# Designing a nanobody against a MerR family transcriptional regulator

Target, a MerR family transcriptional regulator: MYSISQVAEKLNIKPHTLRYYEQEGILESNRNHAGVRNYTEQQVKWLRFVLKLRETHMPVSSIQEYVKLLQEGEHTANKRLQLLEDHRASIQQQIRELQDTEQMLEKKVSTYKDMIGNEVHLSISSYIK

Starting nanobody, numbered sequentially along the chain: EVQLVESGGGLVRAGGSLRLSCAASLRTSSSGNIRMGWFRQDPGKEREFVAAIGRSNSRTSYPDSVKGRFTISKDNARNAVYLQMNNLKPEDTAVYYCAVIEINYGEFSQKYYWGQGTQVTVSS

All structures and binding outcomes here are predicted by computation, not measured.

## Mutant 1

What happens with R55W in the binder's CDR2 and Q110H in CDR3?

Prediction: This mutant ranks far better than the start and becomes the current lead. H110 keeps the hydrogen bond to the target's L70 backbone, but lies against G73 and E74 instead of L70 and G73. Neither residue at 55 engages the target consistently. Elsewhere, binder N33 gains a bond to target Q43 and binder N57 to E28, while binder S30 and Y105 lose bonds. The histidine ring may suit its new surface, though neither replacement is tested alone.

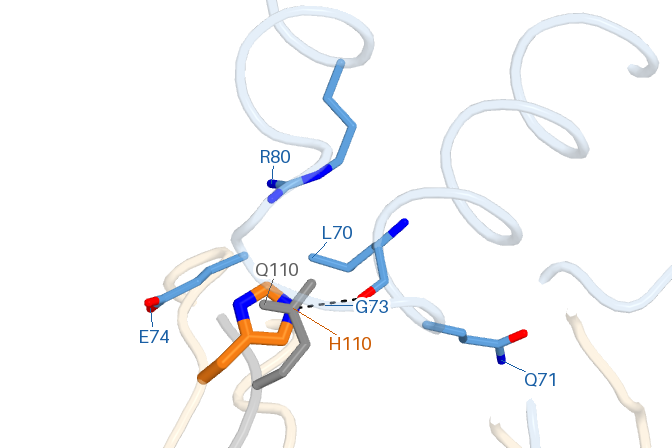
Q110H near target L70, G73 and E74, with the old side chain gray, the new one orange and target residues blue. In every panel, a dashed line is a polar contact in that particular model; only those that persist from model to model count as bonds in the text.

## Mutant 2

How does CDR1 respond to S30Y, S31V and R35K?

Prediction: Predicted affinity falls sharply, and the lead stands. The model cannot place this mutant reliably. In the lead, binder S30 only grazes the target, S31 bonds through its backbone to target N30, and R35 bonds to the Q71 backbone. Bulkier residues at 30 and 31 might disturb the loop, but the cause is unresolved.

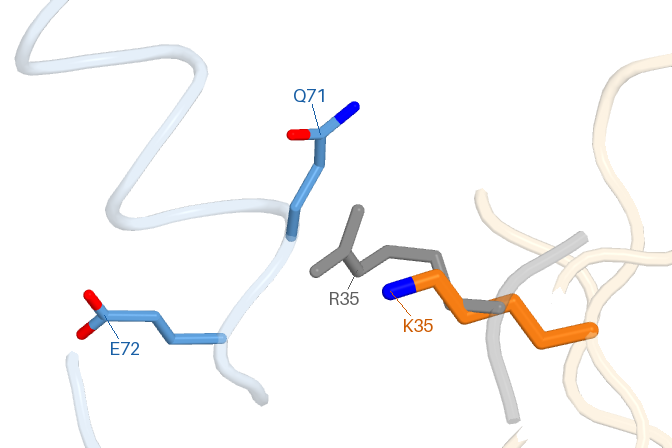
R35K beside target Q71 and E72.

## Mutant 3

What follows from S56N and S61G in CDR2, with Y112S in CDR3?

Prediction: The mutant ranks far worse and is dropped. Binder 56 loses its hydrogen bond to target E28, and 61 its contact with E72. Y112 lies against target E74 and bonds to its backbone, whereas serine, probably too short, hardly reaches it. Binder Y105 gains a bond to E28, apparently too little compensation.

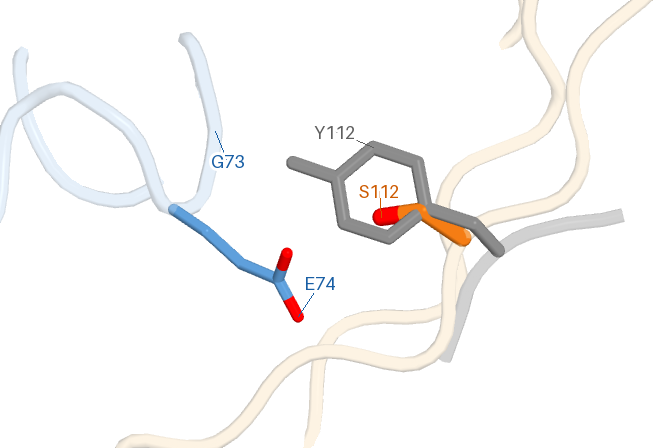
Y112S near target G73 and E74.

## Mutant 4

Suppose Y112S comes instead with S30I in CDR1 and I103T in CDR3?

Prediction: This design is far inferior by the score, so the lead stays. No dependable complex emerges. In the lead, binder I103 rests against target L70 and Q71, where a smaller, polar threonine would offer less hydrophobic surface. Losing Y112's reach to target E74 may also contribute.

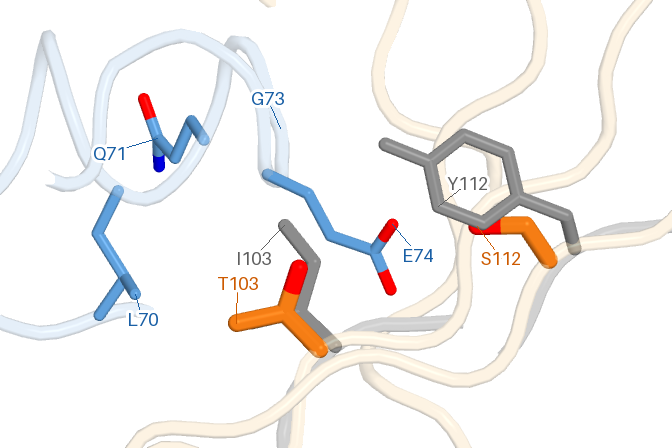
I103T and Y112S near target L70, Q71, G73 and E74.

## Mutant 5

What about S61R in CDR2, plus N104H and G106D in CDR3?

Prediction: Predicted affinity is much lower, and the lead is unchanged. The mutant's placement is uncertain. In the lead, binder S61 touches target E72, N104 touches Q42, and G106 makes a backbone-to-backbone hydrogen bond with Q42. Such a close approach may leave little room for aspartate, although the other replacements could be responsible.

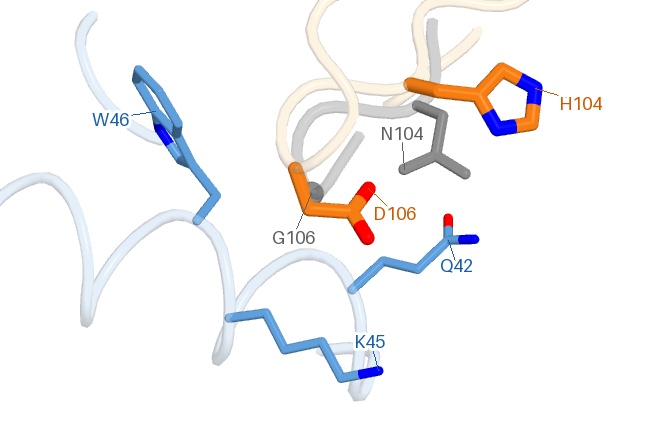
G106D and N104H near target Q42, K45 and W46.

## Mutant 6

What do S30T in CDR1 and F108Y in CDR3 do?

Prediction: Predicted affinity decreases steeply, and both are discarded. The model finds no convincing arrangement. The lead's F108 nestles against target W46 and F49, an aromatic patch where an added hydroxyl could be buried without a partner. Binder S30 makes only glancing contact, but its replacement cannot be excluded as the cause.

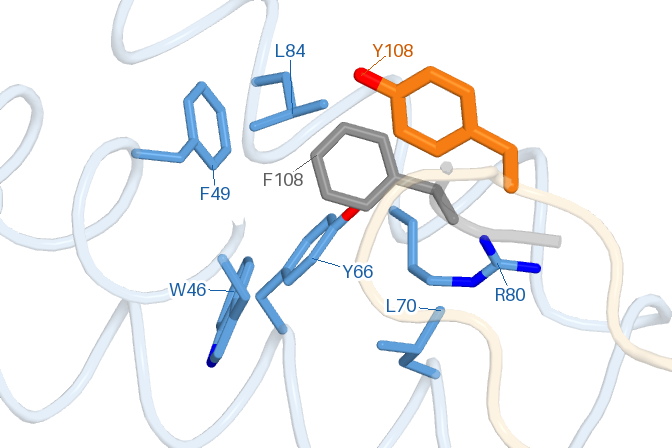
F108Y among target W46, F49, Y66 and L70.

## Mutant 7

What is the effect of N33D in CDR1 and E102R in CDR3?

Prediction: Predicted affinity rises, making this the current lead. Binder D33 preserves the hydrogen bond to target Q43, and a carboxylate can be a stronger acceptor than an amide. Position 102 has no persistent target partner before or after. Binder G106 adds a bond to Q42, while N57 loses its backbone bond to E28. These modest shifts do not clearly explain the gain.

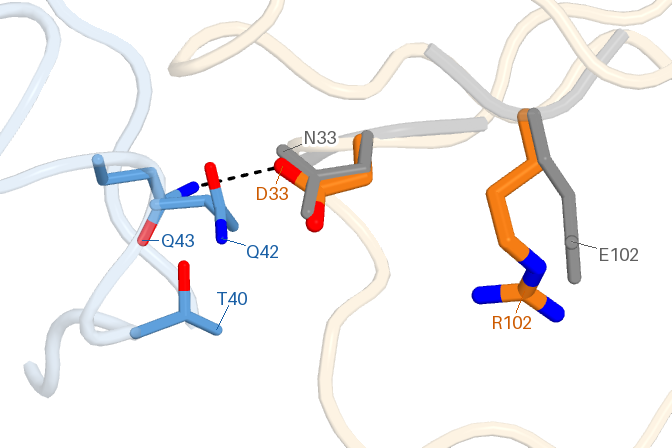
N33D and E102R with target T40, Q42 and Q43.

## Mutant 8

Where do D33N, H110Q and the CDR2 replacement N57G take the design?

Prediction: It ranks far worse, and the lead holds. No binding mode is trustworthy enough to inspect. The mutant restores the starting residues at 33 and 110, which in the lead contact target Q43 and the stretch from L70 to E74. It also removes the N57 side chain, which bonds to target E28. Their separate effects are unknown.

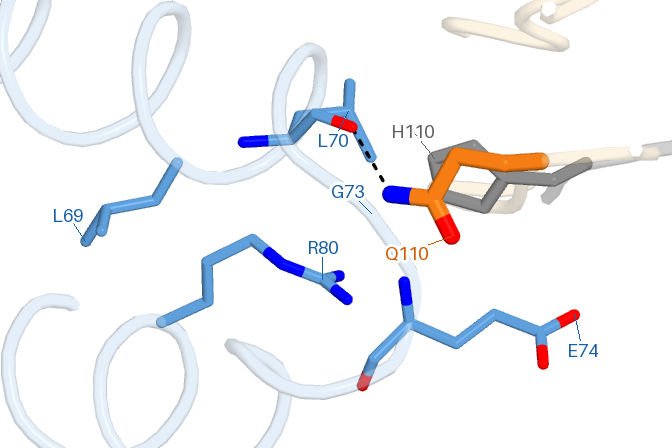
H110Q near target L70, G73 and E74.

## Mutant 9

How do S30F and D33G in CDR1 fare with H110T in CDR3?

Prediction: Predicted affinity is far lower, so none is kept. The binder shifts on the target. F30 merely brushes target N30, and G33 loses the bond to Q43. T110 still bonds to the L70 backbone but gives up G73 and E74, suggesting that histidine offers more than that bond. A new salt bridge between binder R35 and target E28 does not rescue the mutant.

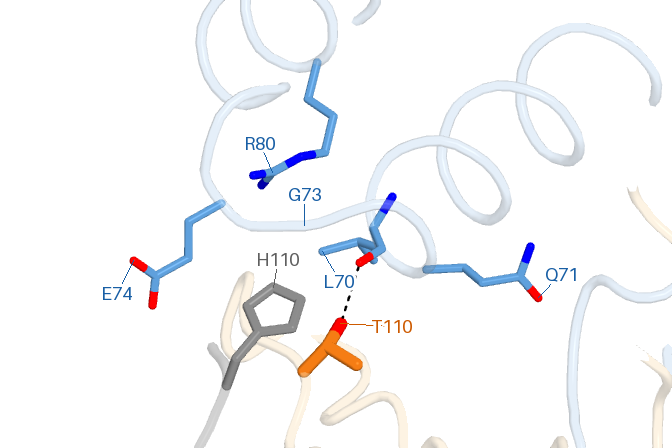
H110T near target L70, G73 and E74.

## Mutant 10

What comes of S61N in CDR2 and Y105K in CDR3?

Prediction: The pair is far inferior by the score and is set aside. Binder N61 touches target E72, as serine does. Y105 spans target E28, W46, L70 and Q71 and bonds to Q71, but lysine retains only W46 and L70. Binder G106 also loses its backbone pairing with Q42. A slender, charged chain probably covers this broad site less well than a ring.

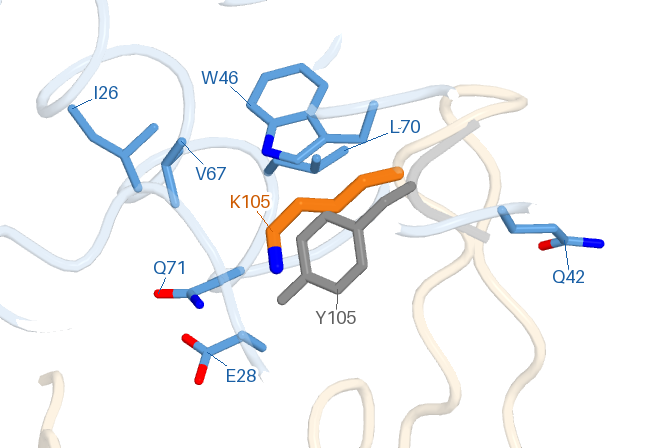
Y105K among target E28, W46, L70 and Q71.

## Mutant 11

And if CDR3 carries N104I and Y105E?

Prediction: Predicted affinity falls a long way, leaving the lead in place. The complex cannot be modelled with confidence. Isoleucine removes a polar group beside target Q42. Glutamate removes the ring at 105 and would bring negative charge near target E28 and the hydrophobic W46 and L70, a plausible mismatch.

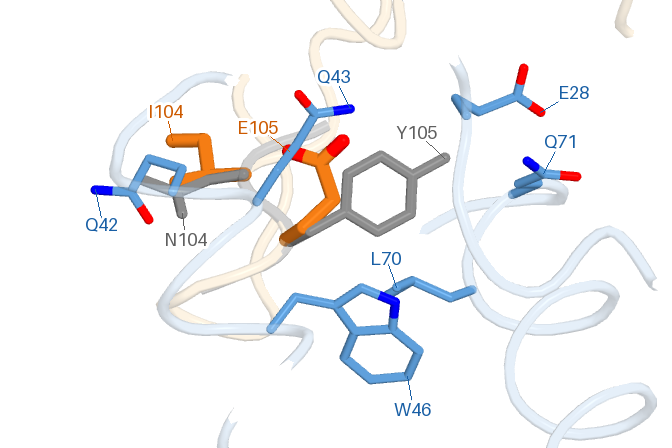
Y105E and N104I near target E28, Q42, W46 and L70.

## Mutant 12

What results from R59P and S61G in CDR2, with F108G in CDR3?

Prediction: The mutant ranks worse and is not carried forward. Binder 59 loses contact with target G25, 61 with E72, and N57 with E28. G108 leaves target W46 and F49 uncovered, only skimming L70 and R80. Lost aromatic contact probably contributes, though its share is not isolated.

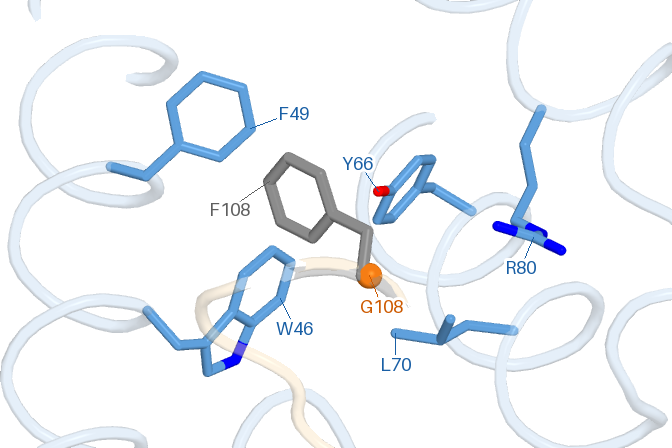
F108G near target W46, F49, L70 and R80.

## Mutant 13

How does CDR3 take G106S and Y112F?

Prediction: Predicted affinity decreases greatly, and the lead remains. The mutant has no reliable docked position. Serine adds a side chain where binder G106 bonds closely to target Q42, so crowding is again possible. Phenylalanine lacks the hydroxyl with which Y112 presumably bonds to the target's E74 backbone. Either could matter.

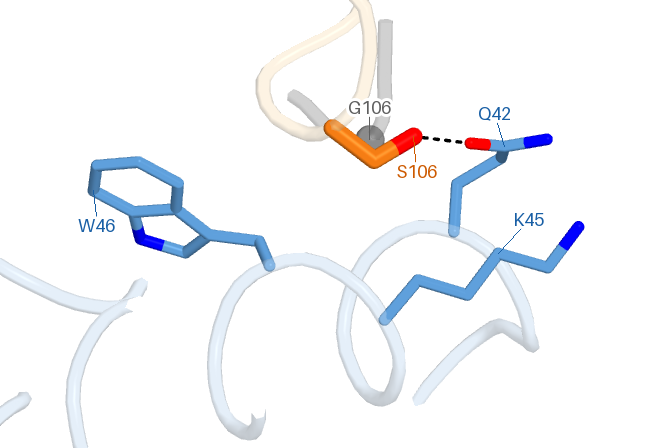
G106S near target Q42, K45 and W46.

## Mutant 14

What changes with N57G in CDR2 and I103V in CDR3?

Prediction: The mutant ranks about level with the lead, which is retained. Binder 57 lets go of target E28, but S56 bonds to it instead, and S61 gains a bond to E72. V103 keeps target L70 while losing Q71, and binder R35 loses its bond to the Q71 backbone. Gains and losses seem to balance, suggesting that N57 is dispensable.

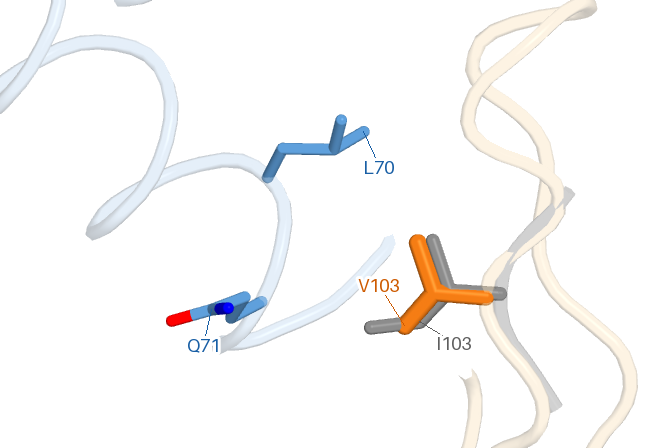
I103V beside target L70 and Q71.

## Mutant 15

What happens with R35T in CDR1, N57T in CDR2 and Y105W in CDR3?

Prediction: Predicted affinity increases, and this becomes the current lead. Binder T35 preserves arginine's bond to the target's Q71 backbone, while T57 scarcely meets E28. W105 gives up tyrosine's hydrogen bond to Q71 but keeps its other contacts and extends to target Q43 and V67. Binder F39 now touches target H75, and S61 bonds to E72. The larger ring plausibly fills the site better, though the credit belongs to the combination.

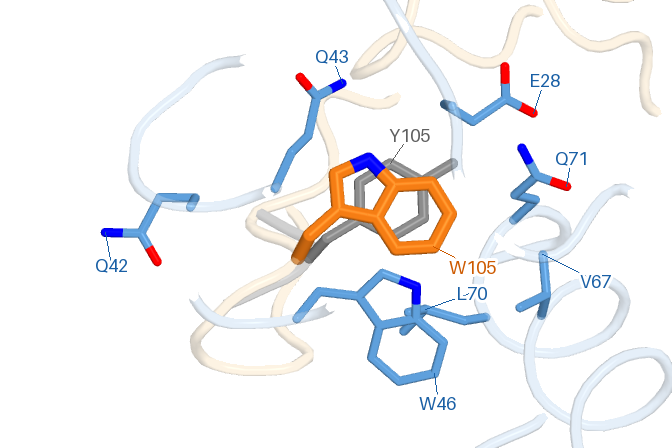
Y105W among target E28, Q43, W46, V67, L70 and Q71.

## What this target wants

Mutant 15 is the best overall, ranking far better than the start with a confidently predicted interface. It carries N33D, R35T, R55W, N57T, E102R, Y105W and Q110H.

Final nanobody: EVQLVESGGGLVRAGGSLRLSCAASLRTSSSGDITMGWFRQDPGKEREFVAAIGWSTSRTSYPDSVKGRFTISKDNARNAVYLQMNNLKPEDTAVYYCAVIRINWGEFSHKYYWGQGTQVTVSS

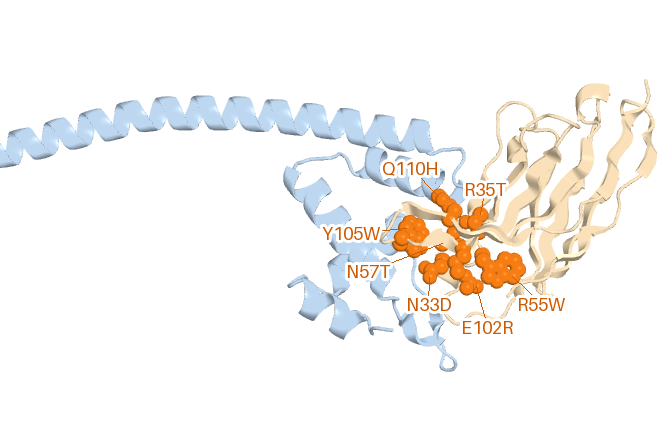
The final complex, with the target pale blue, the binder pale orange and side chains that differ from the start as orange spheres.

The predictions favor a CDR3 that covers the target's helical surface around W46, F49 and L70, with a large aromatic at binder 105, phenylalanine at 108 and an aliphatic residue at 103. They also favor glycine at 106 against target Q42, histidine at 110 beside the G73 and E74 loop, and tyrosine at 112 reaching the E74 backbone.

Polar contacts complete the modelled interface: binder D33 with target Q43, T35 with Q71, S61 with E72, and E107, never varied, in a salt bridge with K45. Binder framework residues F39 and F49 rest against target H75.

The predictions discourage charge at binder 105, a side chain at 106, loss of the ring at 108 or the hydroxyl at 112, and larger residues at 30. Because every mutant combines replacements, these preferences remain inferences.